A phenylalanine on a short helix, with a run of acidic residues just before it, marks this binding site on the target, the bacterial putative sulfur carrier protein CysO. The binder is a nanobody.

Target sequence: MAVEVRIPTILRTYTGGAKAVAGDGGTLAEVIDDVESRHPGLKARLVEEAGLRRFVNVYVNDEDVRFTGGLGAPTADGDVVVVLPAVAGGC

Starting nanobody: QLQLVESGGGLVQAGGSLRLSCTASGSALGMGWFRQGPGKEREFVAYIRFRDGRTYYADSVKGRFTISRDNAKNTLYLQMNSLKSEDTAVYYCAANTLTGGRHGIVWGKGTRVTVSS

Computed backbone of the complex, before any changes:
Amino acid sequence: MAVEVRIPTILRTYTGGAKAVAGDGGTLAEVIDDVESRHPGLKARLVEEAGLRRFVNVYVNDEDVRFTGGLGAPTADGDVVVVLPAVAGGC
Amino acid sequence: QLQLVESGGGLVQAGGSLRLSCTASGSALGMGWFRQGPGKEREFVAYIRFRDGRTYYADSVKGRFTISRDNAKNTLYLQMNSLKSEDTAVYYCAANTLTGGRHGIVWGKGTRVTVSS
């Protein structure tokens, strides 16, 4: 079983147009790495050296991962990860 | 819609304790605390998921801070023990919301905690 990762329109060029892709892992970081192995370039749009990029909001099962550990946020089979651009950037 | 009101901040000596409260005017998926020290970015402190009561803590506060909830009062608490000068910050209550299919975070106005040495 895998984690479903829902991809925003602006990033679908990296997934061949797919609205969602599967990833395996027990944390958000692991899921992103697994997705990157099949969709090169996607990780760089989500992650920088300090963690998730500030222009990206990520939710695991509707919870903003800022509350659950960022890249260390736990994931399990059947979970849904939603990636959205951070509009306005102003936090 | 959802509003968050923090209280309980103040001056406290290093090694002391303080309890923050946050009263919510509505429902959320979970609630937690962030803090912002002088000249620093806002950082995560603690969170409790309402569905199952699971808690999360920043490494810098594990073992010293405890998050809890009183469902009857719709109030979130942060018990802060063994306070250090580095804990000096404005503490913000935050709620993880999903309203009409839209994800969001609602923030309180913050309550100041100053730890003197």
């Amino acid at each position: 079983m895998a984690v479903e990762v829902r991809i925003p329109t602006i990033l679908r060029t990296y997934t061949g147009g797919a609205k969602a892709v599967a990833g395996d892992g027990g944390t958000l970081a692991e899921v992103i790495d697994d997705v990157e192995s099949r969709h090169p370039g996607l990780k760089a749009r989500l992650v920088e050296e300090a963690g998730l990029r500030r222009f990206v909001n990520v939710y695991v099962n509707d919870e903003d991962v800022r509350f659950t550990g960022g890249l260390g946020a736990p994931t399990a089979d059947g979970d849904v990860v939603v990636v959205l651009p951070a509009v306005a950037g102003g936090c | 819609q959802l509003q968050l009101v923090e209280s309980g901040g103040g001056l406290v000596q290093a090694g002391g304790s303080l309890r923050l409260s946050c009263t919510a005017s509505g429902s959320a998926l979970g609630m937690g605390w962030f803090r912002q020290g002088p000249g620093k970015e806002r950082e995560f402190v603690a969170y409790i998921r309402f569905r199952d009561g699971r808690t999360y803590y920043a490494d810098s506060v594990k073992g010293r801070f405890t998050i809890s909830r009183d469902n009857a009062k719709n109030t979130l608490y942060l018990q802060m023990n063994s306070l250090k000068s580095e804990d000096t910050a404005v503490y913000y209550c935050a709620a993880n919301t999903l309203t009409g299919g839209r994800h969001g975070i609602v923030w309180g106005k913050g309550t100041r905690v100053t730890v003197s040495s």

Every structure here is computed, and every verdict on binding is a prediction rather than a measurement. Residues are numbered sequentially along each chain, with no antibody scheme. Each candidate makes one change to the baseline, the best nanobody so far.

## Asn96 in CDR3

What happens on changing asparagine 96 to phenylalanine?

Result: The change is predicted to weaken binding greatly. Asn96 rests against the target's Glu63 and Phe67, whereas the candidate cannot be placed reliably. A bulky nonpolar ring probably fits poorly beside the glutamate.

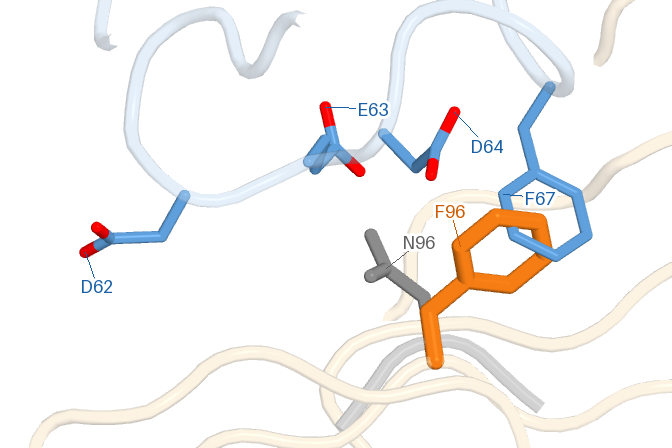
Asparagine 96 to phenylalanine, overlaid on the earlier pose, with the old side chain gray, the new one orange and target Asp62, Glu63, Asp64 and Phe67 blue. Dashes in these pictures mark polar contacts in a single prediction; some don't hold up in repeat predictions, and the text doesn't count them.

## Ala95 in CDR3

How does the loop respond to changing alanine 95 to proline?

Result: Predicted binding weakens. Ala95 only grazes the target's Phe67, yet with proline no dependable pose emerges. Proline restricts the backbone and removes its amide hydrogen, which may distort the base of CDR3.

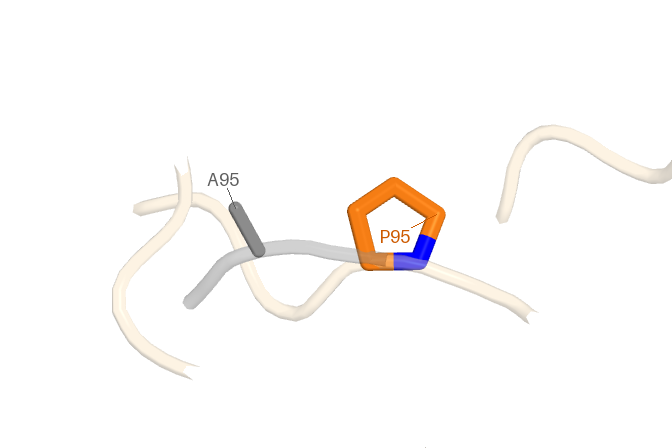
Alanine 95 to proline, with no target residue near enough to show.

## Ala94 at the base of CDR3

What does changing alanine 94 to valine do?

Result: It is predicted to weaken binding sharply. Ala94 lies against the target's Phe67, and valine leaves the binding mode uncertain. There may be room for only a methyl group here.

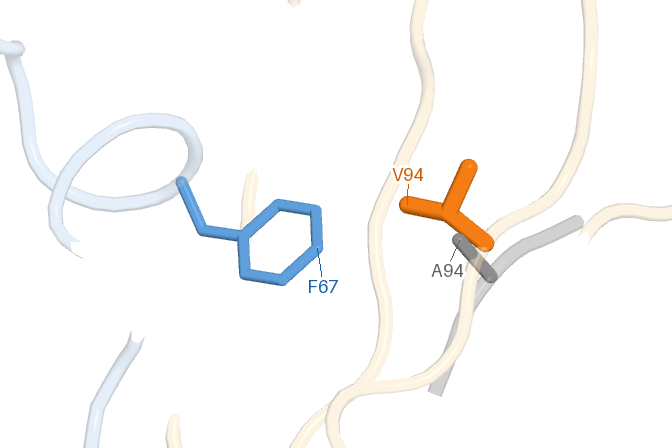
Alanine 94 to valine, beside target Phe67.

## His103 in CDR3

Does changing histidine 103 to glutamine help or hurt?

Result: The model predicts weaker binding. His103 touches the target's Tyr59 and Asp62 and hydrogen-bonds to the latter, while the candidate finds no convincing placement. Glutamine can also form hydrogen bonds, but perhaps not with the ring's geometry.

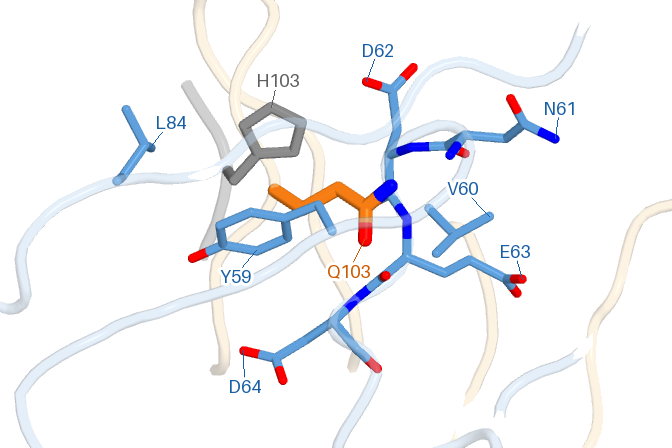
Histidine 103 to glutamine, overlaid on the earlier pose near target Tyr59 through Asp64 and Leu84.

## Tyr47 beside CDR2

What follows from changing tyrosine 47 to phenylalanine?

Result: Binding is predicted to weaken greatly. Tyr47 hydrogen-bonds to the target's Glu63 and contacts Phe67 and Thr68 too. Removing just its hydroxyl makes the pose unreliable, suggesting that this hydrogen bond helps anchor the nanobody.

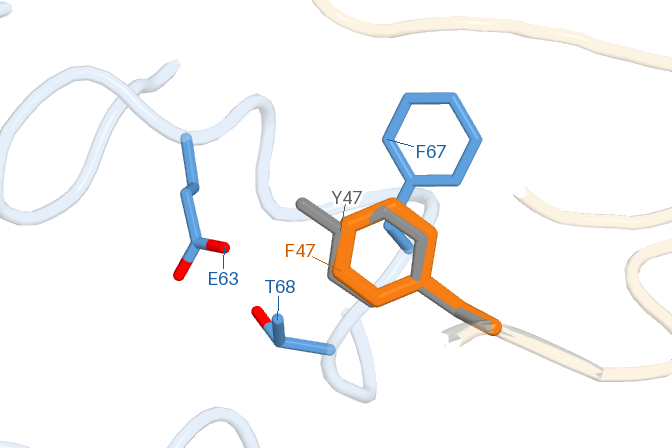
Tyrosine 47 to phenylalanine, overlaid on the earlier pose with target Glu63, Phe67 and Thr68.

## Charge at position 96

How does changing asparagine 96 to arginine fare?

Result: A large weakening of binding is predicted. Asparagine's fit against target Glu63 and Phe67 gives way to an uncertain pose. Positive charge could complement the nearby acids, but as with phenylalanine, the side chain is probably too large.

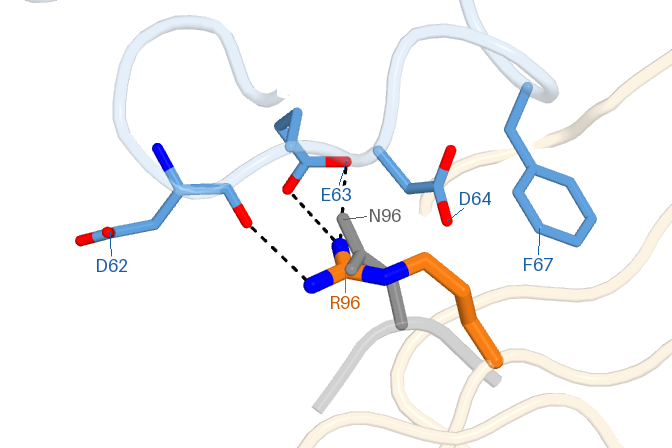
Asparagine 96 to arginine, near target Asp62, Glu63, Asp64 and Phe67.

## A ring at position 105

Late in CDR3, what comes of changing isoleucine 105 to phenylalanine?

Result: This is predicted to weaken binding. Ile105 sits against the target's Asp64 and Phe67, but the candidate has no trustworthy placement. The broad, rigid ring may crowd that surface.

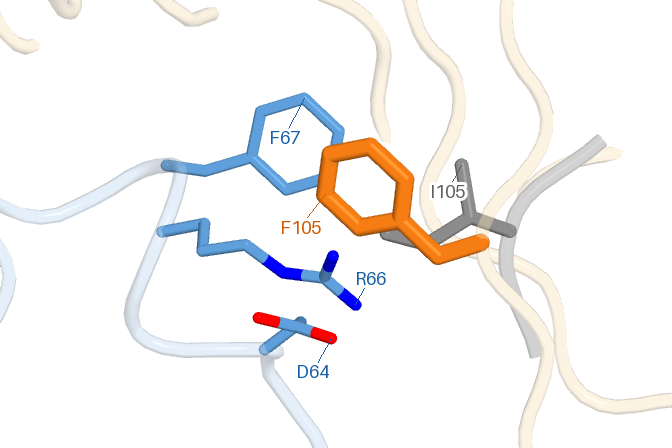
Isoleucine 105 to phenylalanine, with target Asp64, Arg66 and Phe67.

## A shorter branch at position 105

And what about changing isoleucine 105 to valine?

Result: The change is predicted to strengthen binding, and this candidate becomes the baseline. Val105 keeps the contacts with target Asp64 and Phe67. Meanwhile, binder Asn96 gains a hydrogen bond to the backbone of target Asp64, and binder His103 reaches target Val82. Given the phenylalanine result, less bulk plausibly lets CDR3 settle more snugly.

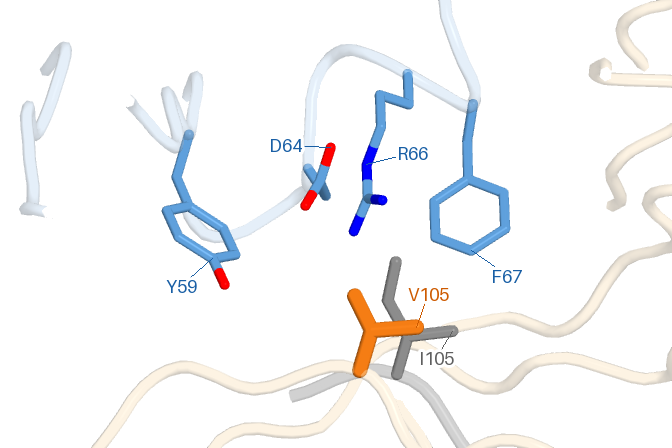
Isoleucine 105 to valine, with target Tyr59, Asp64, Arg66 and Phe67.

## Gly104 in CDR3

What is the effect of changing glycine 104 to tyrosine?

Result: Binding is expected to weaken. Glycine brushes the target's Tyr59, while tyrosine finds no consistent partner. Binder Arg49 loses its salt bridge to target Glu63. Binder Asn96 gains a hydrogen bond to that glutamate, but loses its packing there and its bond to the target's Asp64 backbone. The loop may depend on glycine's flexibility.

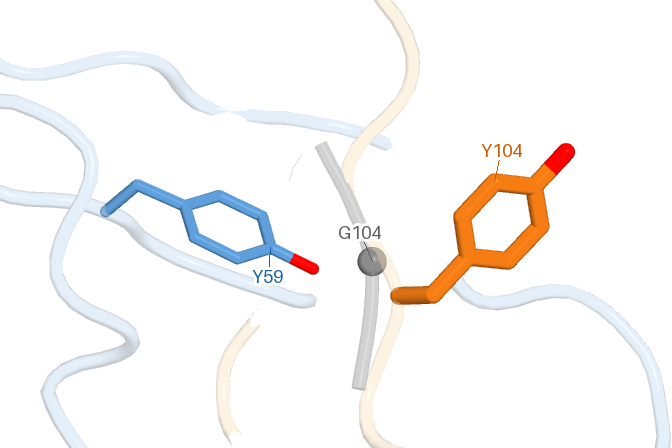
Glycine 104 to tyrosine, near target Tyr59.

## Leu98 in CDR3

How does changing leucine 98 to phenylalanine compare?

Result: Predicted binding is essentially unchanged, and the baseline keeps leucine. Either side chain lies against the target's Asp62, so the ring appears to add little.

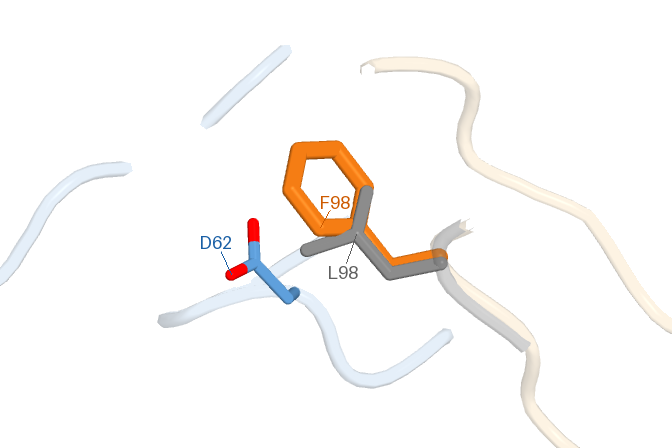
Leucine 98 to phenylalanine, beside target Asp62.

## A polar ring at position 96

Does changing asparagine 96 to tyrosine help or hurt?

Result: It is predicted to weaken binding severely. In this baseline, Asn96 contacts target Glu63 and Phe67 and hydrogen-bonds to the Asp64 backbone; tyrosine yields no reliable pose. Nonpolar, charged and polar replacements all fare badly, pointing to their shared bulk as the likely problem.

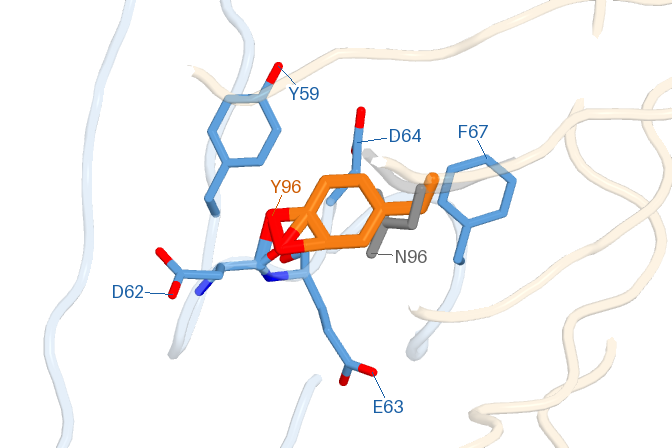
Asparagine 96 to tyrosine, among target Tyr59, Asp62, Glu63, Asp64 and Phe67.

## Tyr56 after CDR2

What happens on changing tyrosine 56 to alanine?

Result: Binding is predicted to strengthen greatly, so Ala56 joins Val105 in the baseline. Tyr56 leans on the target's Thr68, whereas alanine only skims Thr68, Gly69, Gly72 and Pro74, and the nanobody shifts position.

Binder Phe44 moves from target Phe67 to Thr68 and Gly69, and binder Leu29 gains contact with target Glu63. Binder Phe34 leaves target Arg66, and binder Tyr47 leaves target Phe67. Since alanine itself touches so little, the gain probably comes from removing a ring that blocks this new seating.

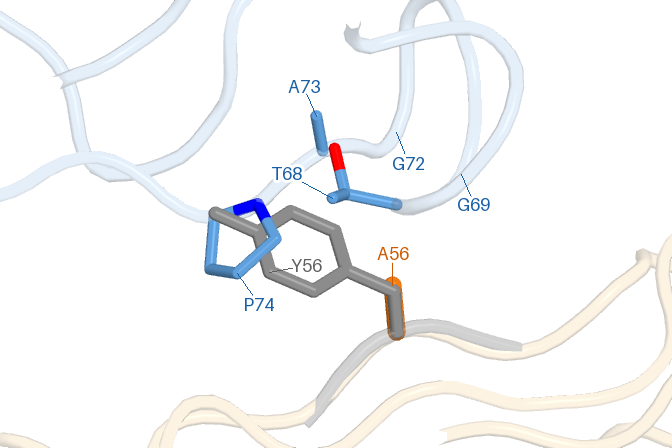
Tyrosine 56 to alanine, with the old binder overlaid on the new pose near target Thr68, Gly69, Gly72 and Pro74.

## A larger ring at position 103

In this new pose, what does changing histidine 103 to tyrosine do?

Result: The prediction is for weaker binding. His103 now rests on the target's Glu63 and Asp64, and tyrosine keeps both while adding Phe67. The contacts alone do not explain the decline.

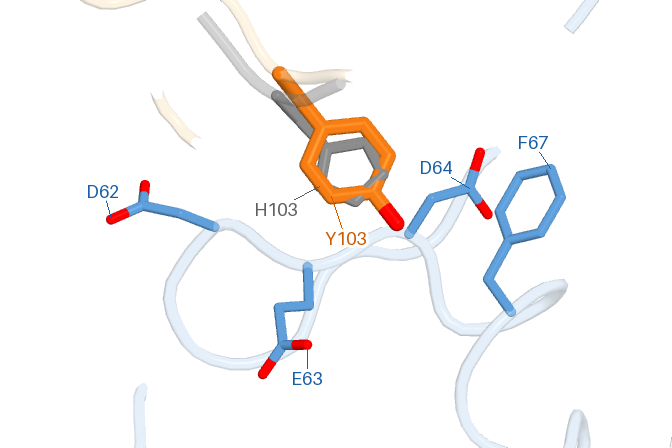
Histidine 103 to tyrosine, with target Asp62, Glu63, Asp64 and Phe67.

## Arg54 in CDR2

What follows from changing arginine 54 to methionine?

Result: Modelled binding stays about level, and arginine remains. Arg54 lies against the target's Pro74 and Ala76, methionine against Pro74 and Thr75. A long side chain able to pack seems sufficient, even without positive charge.

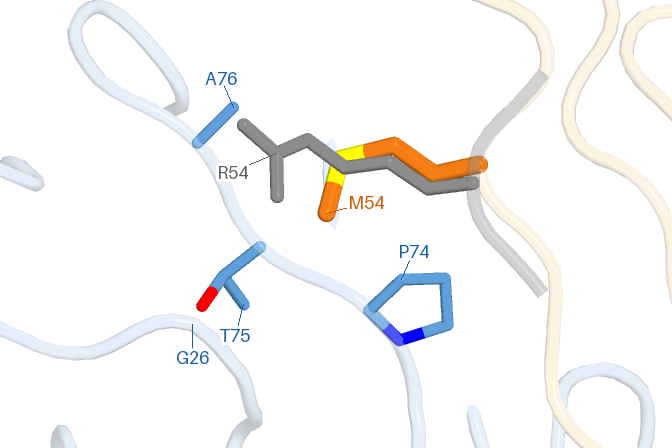
Arginine 54 to methionine, near target Gly26, Pro74, Thr75 and Ala76.

## Leu29 in CDR1

How does changing leucine 29 to phenylalanine fare?

Result: Predicted binding weakens sharply. Leucine fits against the target's Glu63, which phenylalanine hardly reaches, and binder Leu98 also loses target Asp62. The flat ring may disturb how CDR1 and CDR3 meet the acidic loop together.

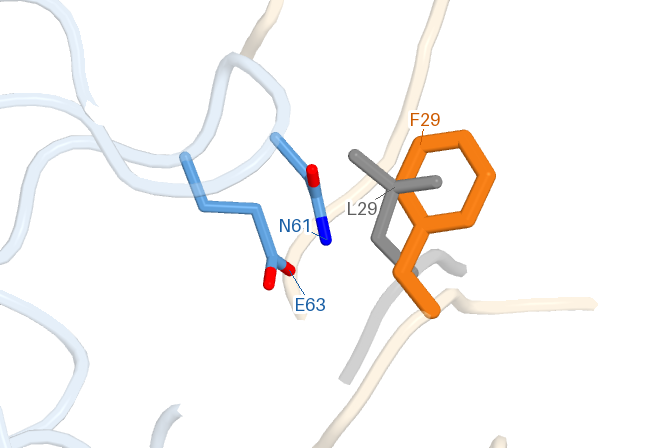
Leucine 29 to phenylalanine, beside target Asn61 and Glu63.

## Gly30 in CDR1

What comes of changing glycine 30 to proline?

Result: The change is predicted to weaken binding. Glycine lightly touches target Glu63, while proline makes no lasting contact. Binder Leu29 and Leu98 lose target Glu63 and Asp62, respectively. New contacts do not compensate: binder Arg54 and His103 hydrogen-bond to the target backbone at Thr75 and Asp62, and binder Arg102 meets target Tyr59. Proline's rigidity may reshape CDR1 and displace the leucines.

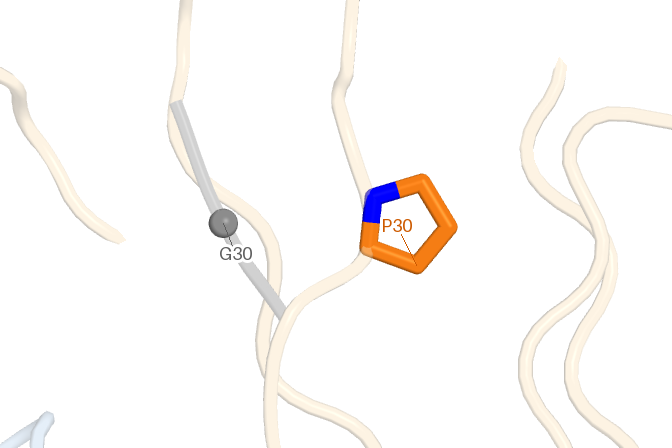
Glycine 30 to proline, with the old binder overlaid on the new pose and no target residue near enough to show.

## Charge at position 54

What is the effect of changing arginine 54 to glutamate?

Result: Binding is predicted to weaken greatly. Arginine's contacts with target Pro74 and Ala76 vanish, glutamate finds no stable partner, and the pose shifts. Binder Phe44 leaves target Thr68 and Gly69, returning with Tyr47 to target Phe67. Binder Phe34 regains target Arg66, and binder Leu29 loses target Glu63.

This reverses the contact changes that accompany Ala56. Because neutral methionine is tolerated, the likely cause is negative charge facing an already acidic target.

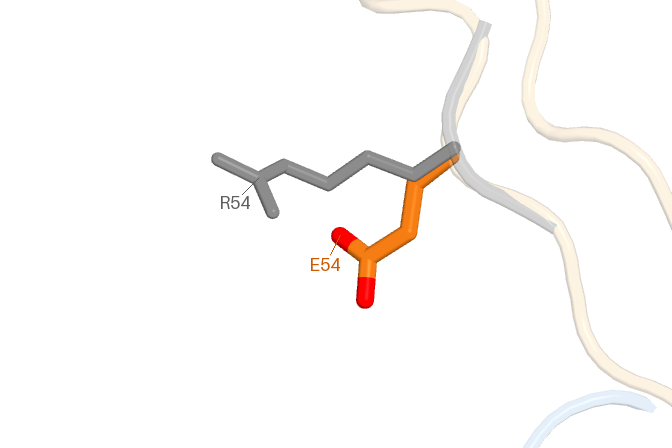
Arginine 54 to glutamate, with the old binder overlaid on the new pose and no target residue close enough to draw.

## What CysO wants from a binder

The best design carries isoleucine 105 to valine and tyrosine 56 to alanine. It is predicted to bind far more strongly than the start, with moderate confidence in the modelled interface.

Final nanobody: QLQLVESGGGLVQAGGSLRLSCTASGSALGMGWFRQGPGKEREFVAYIRFRDGRTAYADSVKGRFTISRDNAKNTLYLQMNSLKSEDTAVYYCAANTLTGGRHGVVWGKGTRVTVSS

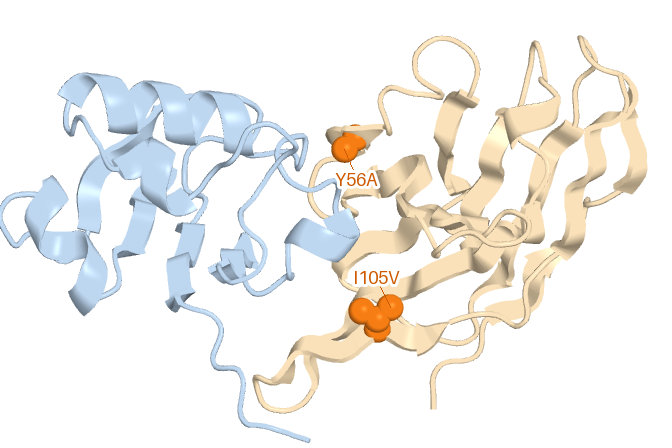
The final complex, with the target pale blue, the binder pale orange and its Ala56 and Val105 side chains as orange spheres.

The predictions favor a hydrophobic surround for the target's Phe67, supplied by binder Phe34, Val105 and Trp107, with Phe44 covering target Thr68 and Gly69. The acidic loop calls for both polarity and packing: binder Tyr47 and Asn96 hydrogen-bond to target Glu63, while Leu29, Leu98 and His103 cover the target's Asp62 to Asp64 stretch. Binder Arg49 and Arg51 form salt bridges with target Asp79, though no candidate tests them.

On the binder, the predictions favor keeping the hydroxyl of Tyr47, compact Asn96, Leu29 and His103, with small side chains at 56, 94 and 105. Position 98 accepts leucine or phenylalanine, and 54 accepts arginine or methionine. They disfavor added bulk at 29, 94, 96, 104 and 105, proline at 30 and 95, and negative charge at 54.